# A nanobody against a bacterial DUF1330 domain

A methionine, offering a flexible, nonpolar side chain on a strand next to an arginine, is the most distinctive residue of this site on a bacterial DUF1330 domain-containing protein. All structures and outcomes described here are model predictions, and none comes from experiment.

Target sequence: MKKSNDKKGYWVAKANVNSPEKQQNYGKLAEAVLEKFKGKFLIRGGRQVTKEGEEYMRNVVVEFPSYKDAVDAYESKEYQDALKVLDGGAERLYAVVEGY

Starting nanobody: QVQLQESGGGLVQAGGSLRLSCAASGSTLEVLIMGWYRQAPGKEREFVAAIQDGLRAKYADSVKGRFTISRDNAKNTVYLQMNSLKPEDTAVYYCAVDLQGSYTQAYWGQGTQVTVSS

Backbone model:
Amino acid sequence: MKKSNDKKGYWVAKANVNSPEKQQNYGKLAEAVLEKFKGKFLIRGGRQVTKEGEEYMRNVVVEFPSYKDAVDAYESKEYQDALKVLDGGAERLYAVVEGY
Amino acid sequence: QVQLQESGGGLVQAGGSLRLSCAASGSTLEVLIMGWYRQAPGKEREFVAAIQDGLRAKYADSVKGRFTISRDNAKNTVYLQMNSLKPEDTAVYYCAVDLQGSYTQAYWGQGTQVTVSS
């Protein structure tokens, strides 16, 4: 049984890209945030098949050392600035989730 | 590096049809995502349609029912069949491909002009 402070944190997202330029510029800034908060892509738009529910073009999973790290990364100034660069360039469902 | 060449653009009367194609070359890797985007004068580039291997095609609401995207994986070629064209479809149409689905290294063509006269 894992202790609560040993559990990882996750960004879990589905996205449809409306502007590849904005997505690319956002992505460069977001990668710096991941490096700062020790986030690792586990899934980054890989091949997918939607079995149920609404289909999105890509799925993303980023793993962080803890749930708090995942929350802090999302709420950081650096990431919020990246979101301003994204500026509607992707339609996203985005959650910060504690791992099992 | 991936090279992209769009073709099939031109001038067409409203209500008409055009078929765009885009061939990707310069990589032996399978192209994961192929799509079409367009940019009208004075506007931002916008999504039109995209297709992934194993997924249903995705369309912008403005083109659903009129445009059809398809791909030939053996040729790394994507097509856009555009029917019932309207003056507001006038734009430069860009092919885009993404080998990894990340868009950090998305590749773009130079575009092909589509002009729909009223």

Numbering is sequential along each chain, with no antibody scheme applied. Residues belong to the nanobody unless marked as the target's. Each candidate is made from and compared with the template, the best design so far.

## Lysine in place of Arg56, arginine in place of Gln100, valine in place of Tyr103

Arg56 grazes target Glu55, and Gln100 skims target Arg44 to Gly46. Tyr103 lies against target Val17, Pro20, Gln23 and Arg58. Computed binding is essentially unchanged, and the template stays. With no reliable pose, the tie cannot be interpreted structurally.

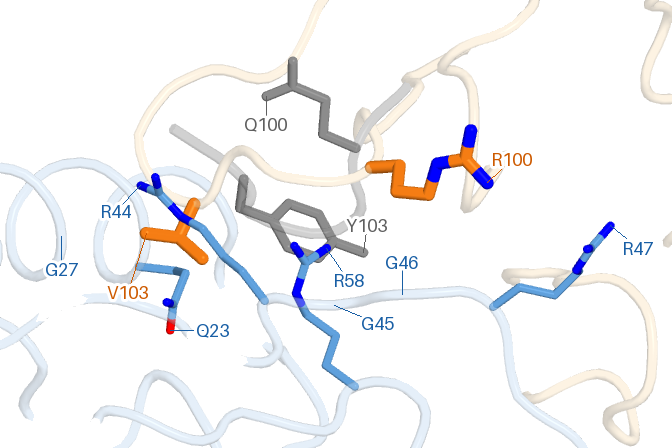
Valine at 103 and arginine at 100 near target Gln23, Arg44 and Arg58, with old side chains gray, new ones orange and target residues blue. The close-ups each come from a single predicted structure, whose polar contacts are dashed; the text counts only contacts that most of the models share.

## Phenylalanine in place of Leu32, glutamate in place of Asp53, valine in place of Leu55

Leu32 rests on target Gly46 and Arg47, Asp53 brushes target Arg47 and Gln48, and Leu55 covers target Gln48, Val49 and Glu55. The candidate is level by the score and is set aside. Phe32 and Glu53 make only slight contact, Val55 misses target Val49, and Glu30 loses its salt bridge to target Arg47. These losses apparently cost little.

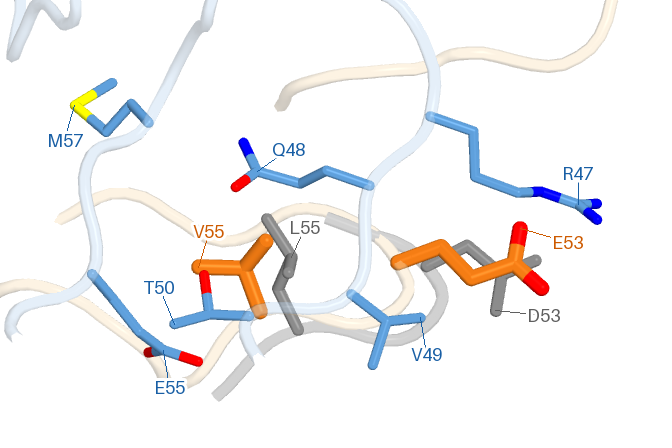
Valine at 55 and glutamate at 53 beside target Arg47, Gln48 and Glu55.

## Glutamate in place of Gln52, asparagine in place of Lys58

Gln52 hydrogen-bonds to the backbone of target Met57, while Lys58 leans on that residue. Computed binding goes down, and no pose is dependable. Glutamate cannot donate a hydrogen bond and asparagine has less reach than lysine, so either may be responsible.

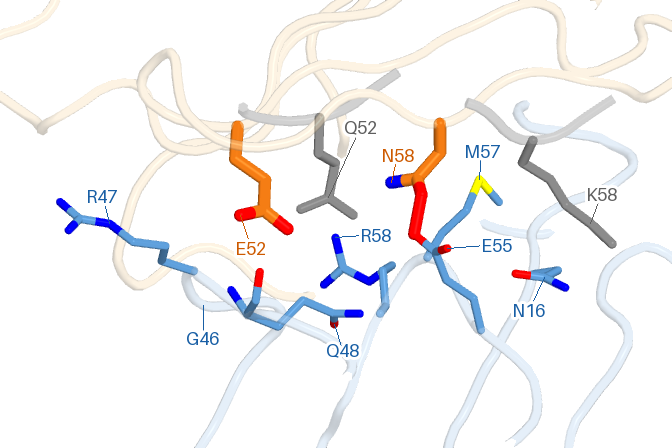
Glutamate at 52 and asparagine at 58 around target Met57.

## Asparagine in place of Gln52, tyrosine in place of Thr104

Gln52 has its bond to target Met57, and the backbone of Thr104 bonds to target Gln24. This pair is superior by the score and enters the template. Asn52 and now Ile33 touch target Met57, Tyr104 spreads over target Tyr26, Gly27, Glu31 and Phe41, and Asp98 pairs with target Arg58. The ring's broad surface plausibly helps, although CDR3 also loses contacts and neither substitution is tested alone.

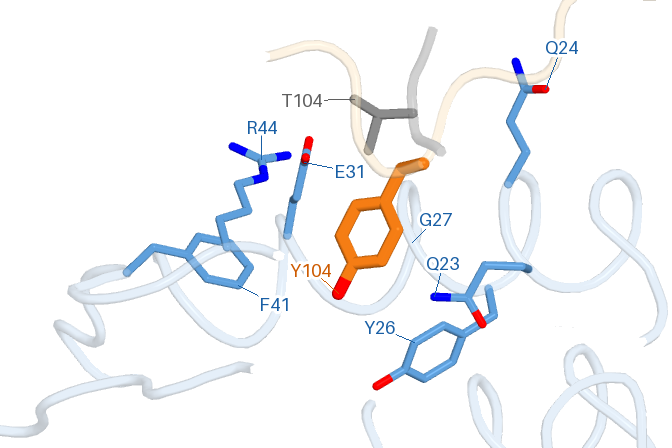
Tyrosine at 104 near target Tyr26, Gly27, Glu31 and Phe41.

## Tyrosine in place of Glu30, proline in place of Leu32, tyrosine in place of Lys58

Glu30 and Leu32 both engage target Arg47, and Lys58 pairs with target Glu54 while touching target Met57. Computed binding falls steeply, and the model cannot place the candidate with confidence. Removing two salt bridges and constraining CDR1 with proline could each contribute.

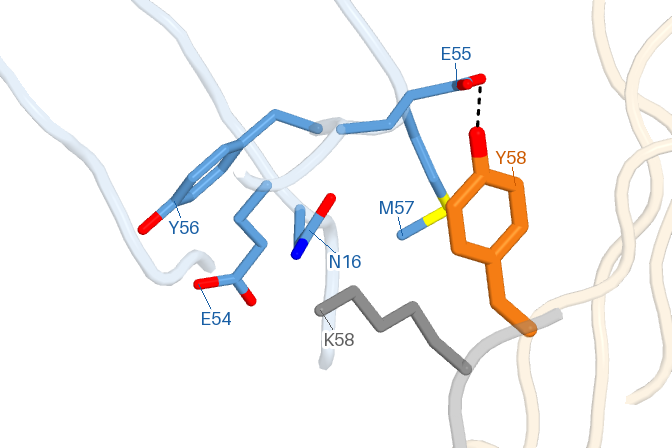
Tyrosine at 58 near target Asn16, Glu54 and Met57.

## Valine in place of Leu32, leucine in place of Ile51, threonine in place of Asn52

Leu32 spans target Gly46 and Arg47. Asn52 meets target Met57, which Ile51 only grazes. By the score, the candidate is inferior. Thr52 and Gly101 gain hydrogen bonds to target Glu55 and Arg44, respectively, but Val32 misses target Gly46, Leu51 makes no stable contact and Glu30 loses its salt bridge. The new bonds seem insufficient compensation.

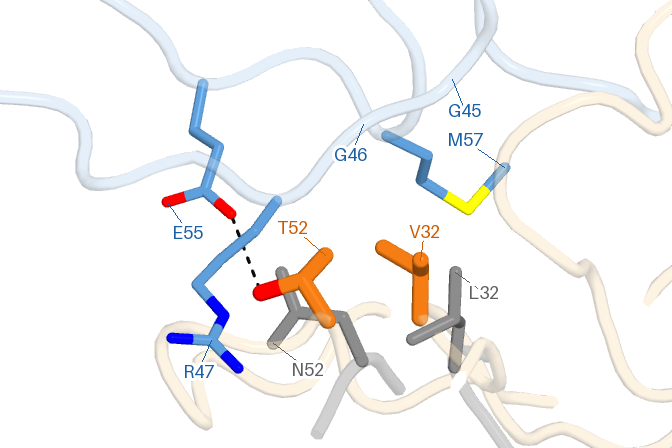
Valine at 32 and threonine at 52 with target Arg47, Glu55 and Met57.

## Alanine in place of Arg56, tryptophan in place of Tyr103

Arg56 forms a salt bridge with target Glu55. Tyr103 bonds to target Gln23 and lies against target Arg44, Arg58 and Val60. Computed binding holds steady, so neither substitution is kept. Ala56 still touches target Glu55, Trp103 reaches target Tyr26, Ala30 and Phe41, and Lys58 pairs with target Glu91. The new contacts may simply balance the old.

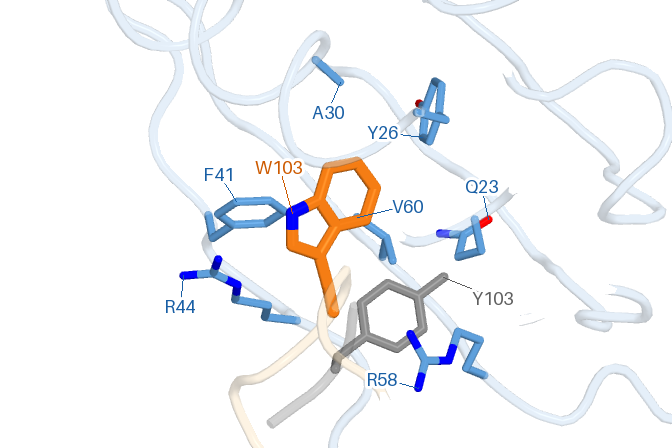
Tryptophan at 103 among target Tyr26, Ala30, Phe41 and Arg44.

## Histidine in place of Leu32, lysine in place of Asn52

Leu32 sits on target Gly46 and Arg47, and Asn52 on target Met57. The result is inferior by the score, with an uncertain pose. A lysine may be unwelcome near the target's arginines, though losing the nonpolar leucine could matter as much.

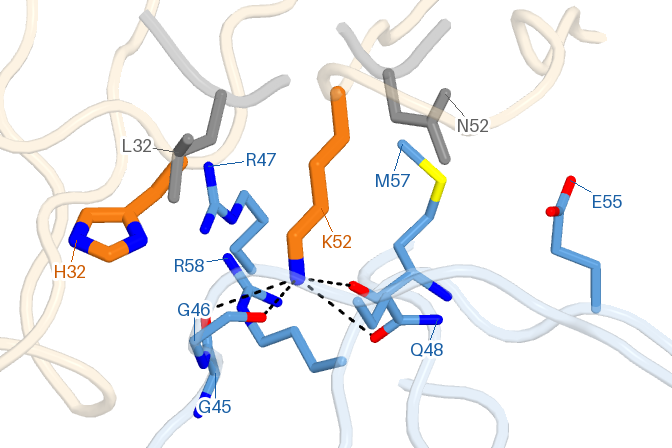
Lysine at 52 and histidine at 32 near target Arg47 and Met57.

## Arginine in place of Lys58, aspartate in place of Tyr103

Lys58 contacts target Glu54 and Met57, while Tyr103 adjoins target Gln23, Arg44, Arg58 and Val60. Computed binding goes up sharply, making this the template. The binder's Arg58 rests on target Asn16 and Met57 and hydrogen-bonds to target Asn18. Asp103 forms salt bridges with target Arg44 and Arg58, despite the like charge of target Glu31 nearby. Both suit their surroundings, a guanidinium beside amides and a carboxylate between cations, so either could drive the gain.

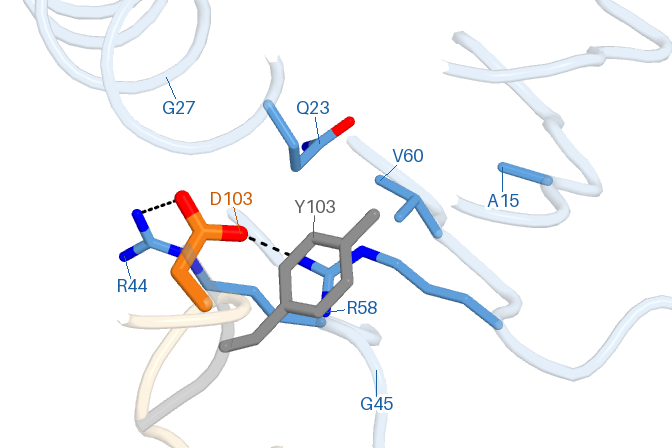
Aspartate at 103 near target Arg44 and Arg58.

## Phenylalanine in place of Ile33, isoleucine in place of Asp53, methionine in place of Ala96

Ile33 abuts target Met57, Asp53 now pairs with target Arg47, and Ala96 skims target Pro20. The candidate proves far inferior by the score. Phe33 reaches target Glu55 as well as Met57, Ile53 has no lasting contact, and Met96 just brushes target Met57. The lost salt bridge and crowding by the ring are plausible causes.

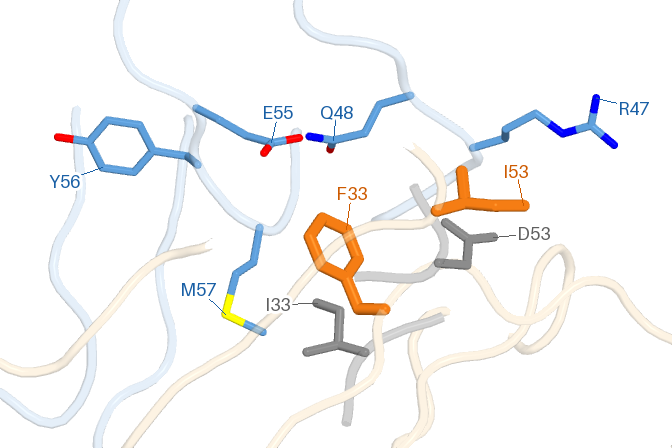
Phenylalanine at 33 and isoleucine at 53 near target Arg47, Glu55 and Met57.

## Valine in place of Leu32, tyrosine in place of Ile33

Leu32 contacts target Gly46 and Arg47, and Ile33 target Met57. Computed binding goes down a long way. Both positions keep their partners, and Tyr33 adds a hydrogen bond to target Glu55, so the contacts do not explain the drop. An aromatic ring at 33 has, however, now accompanied two large losses.

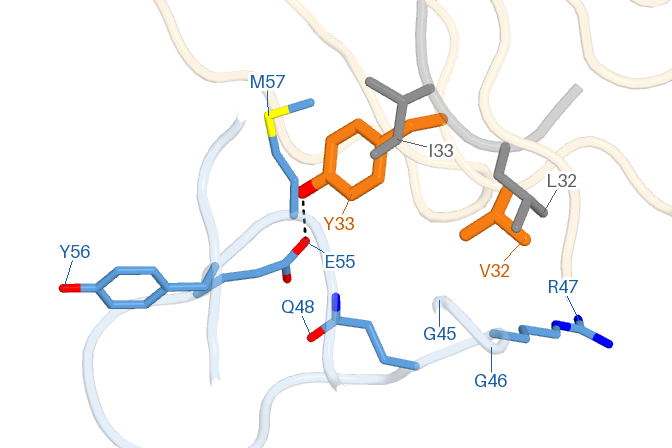
Valine at 32 and tyrosine at 33 with target Arg47, Glu55 and Met57.

## Alanine in place of Gly54, glycine in place of Arg56, alanine in place of Ser102

Gly54 and Ser102 have no persistent partners, whereas Arg56 pairs with target Glu55. Superior by the score, the candidate becomes the template. Ala54 meets target Val49, Ala50 meets target Met57, and the binder's Arg58 adds a bond to target Asn16. Gly56 hardly touches the target, and Ala102 stays clear. CDR2 may sit more snugly, with the salt bridge dispensable.

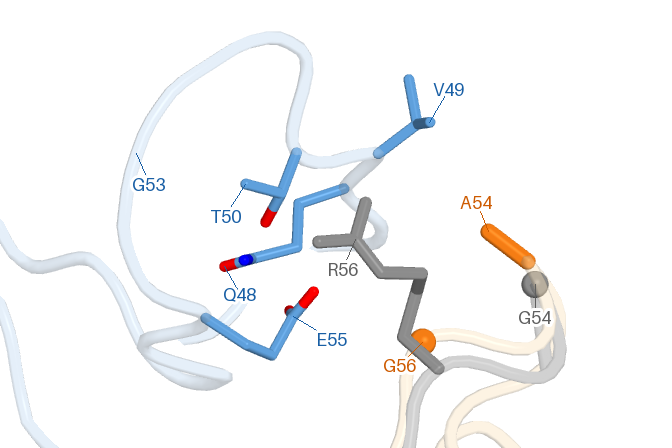
Glycine at 56 and alanine at 54 beside target Val49 and Glu55.

## Threonine in place of Gly56, glycine in place of Arg58, phenylalanine in place of Tyr104

Gly56 skims target Glu55 and Met57. The binder's Arg58 bonds to target Asn16, Asn18 and the Val17 backbone, and Tyr104 lies along target Gln23, Gln24, Gly27, Arg44 and Arg58. Computed binding drops heavily, and no trustworthy pose emerges. Glycine removes the arginine's whole network, making it the leading suspect.

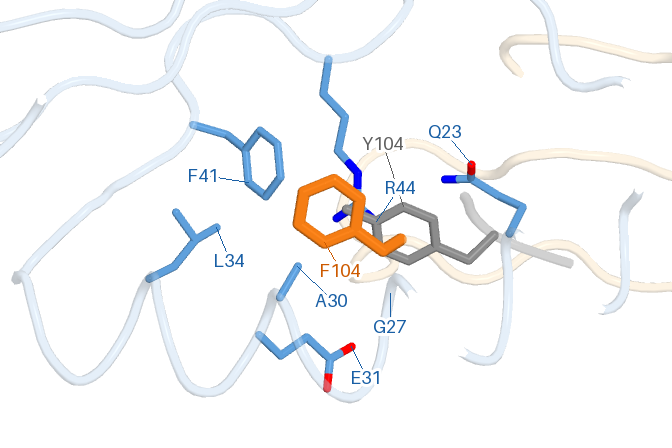
Phenylalanine at 104 near target Gln23, Gly27 and Arg44.

## Leucine in place of Gln100, glutamate in place of Gln105

Gln100 lightly touches target Arg47, and Gln105 target Gln24. The score does not separate candidate from template, which stays. Both new side chains press closer to the same partners, apparently for little benefit.

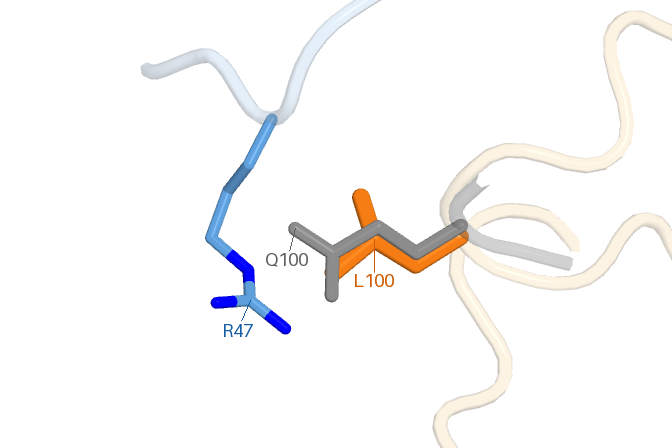
Leucine at 100 beside target Arg47.

## Tryptophan in place of Ile51, methionine in place of Arg58, arginine in place of Tyr104

Ile51 grazes target Met57, the binder's Arg58 holds target Asn16 to Asn18, and Tyr104 lies between a target helix and target Arg44 and Arg58. This combination is greatly inferior by the score, and its pose is unresolved. Methionine cannot reproduce arginine's hydrogen bonds, Arg104 would face like charges, and Trp51 may crowd the nanobody's core.

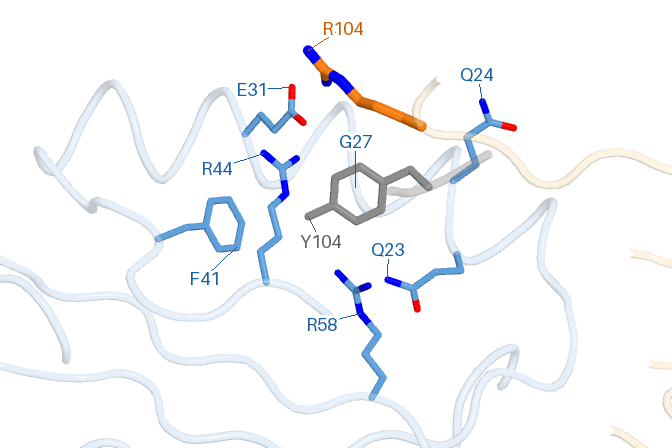
Arginine at 104, laid onto the template's pose, near target Gln24, Arg44 and Arg58.

## Alanine in place of Gly56, tyrosine in place of Asp103, phenylalanine in place of Tyr104

Gly56 brushes target Glu55 and Met57, Asp103 pairs with target Arg44, and Tyr104 lies along the helix bearing target Gln24. Computed binding is about the same, and the template is retained. Ala56 meets target Glu55, both rings touch target Arg44, and Ala50 and Ala54 lose their contacts. Neither the charge at 103 nor the hydroxyl at 104 appears essential, which points to position 58 in the earlier large shifts.

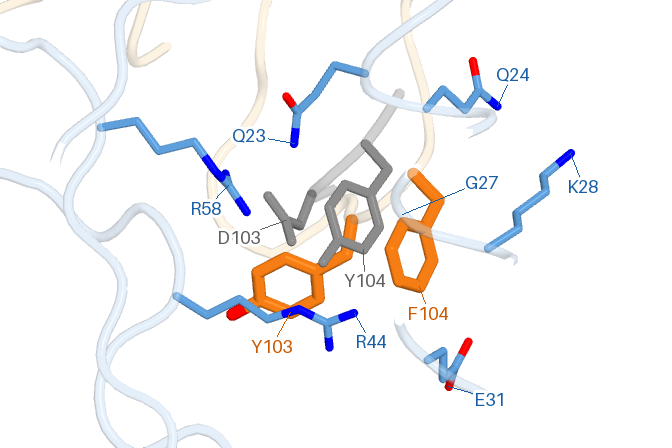
Phenylalanine at 104 and tyrosine at 103 near target Gln24, Gly27, Glu31 and Arg44.

## Threonine in place of Asp98, leucine in place of Gln100, threonine in place of Ala106

Asp98 now lacks a steady partner, Gln100 skims target Arg47, and Ala106 rests on target Pro20. Computed binding goes up, and all three join the template. Thr98 stays clear, Leu100 covers target Gly46 and Arg47, Thr106 keeps target Pro20, and the Asp103 backbone bonds to target Gln24. Since Leu100 appeared earlier without a gain, the threonines probably contribute, perhaps by shaping CDR3.

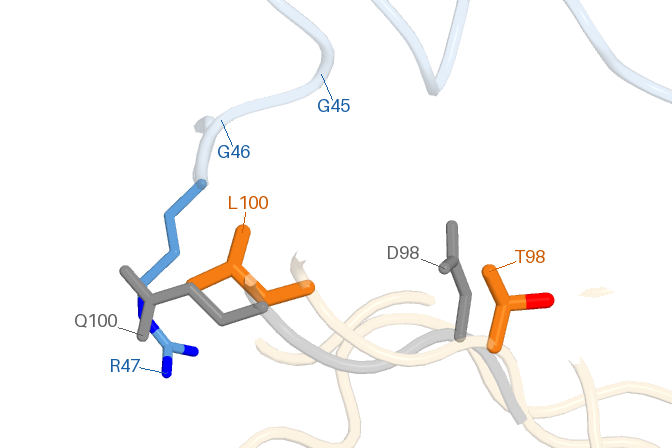
Leucine at 100 and threonine at 98 near target Gly46 and Arg47.

## Tryptophan in place of Asp53, threonine in place of Ala57, asparagine in place of Ala102

Asp53 pairs with target Arg47, Ala57 grazes target Glu55 and Met57, and Ala102 now touches target Arg44. The candidate is inferior by the score. Trp53 trades the salt bridge for packing, Thr57 changes little, and Asn102 disengages. The lost charge pair may matter, as may the loss of CDR3's backbone bonds to target Gln24.

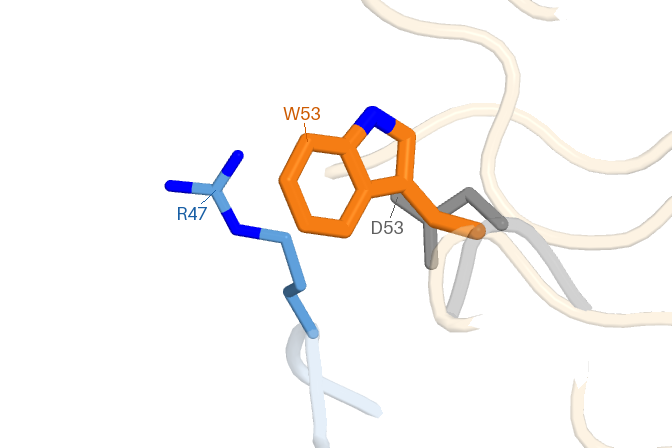
Tryptophan at 53 beside target Arg47.

## What this target wants

The best design carries Asn52, Ala54, Gly56, Arg58, Thr98, Leu100, Ala102, Asp103, Tyr104 and Thr106. Its interface is confidently modelled, and its computed binding far exceeds the starting nanobody's.

Final sequence: QVQLQESGGGLVQAGGSLRLSCAASGSTLEVLIMGWYRQAPGKEREFVAAINDALGARYADSVKGRFTISRDNAKNTVYLQMNSLKPEDTAVYYCAVTLLGADYQTYWGQGTQVTVSS

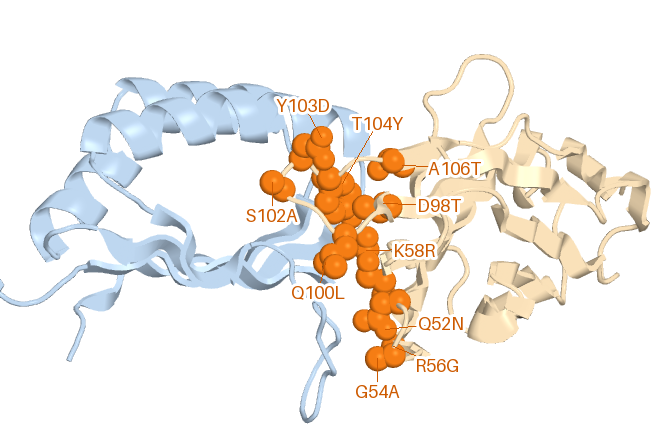
The final complex, with the target pale blue, the binder pale orange and side chains that differ from the start as orange spheres.

The predictions favor arginine at binder position 58, bonding to target Asn16, Val17 and Asn18 while resting on target Met57. Compact, nonpolar Ile33 and Ala50 also meet that methionine, and Ala54 fits against target Val49. Target Arg47 is best served by an acid at 53, with leucines at 32 and 100. An aromatic ring at 104 lies along the helix bearing target Pro20 and Gln24, supported by Tyr37, Thr106 and Trp108. Position 103 is more tolerant.

The predictions disfavor replacing the binder's Arg58, putting rings at 33, making 53 hydrophobic, shortening Leu32 or charging 52. Each of these was tried only alongside other substitutions, so the individual costs remain inferences.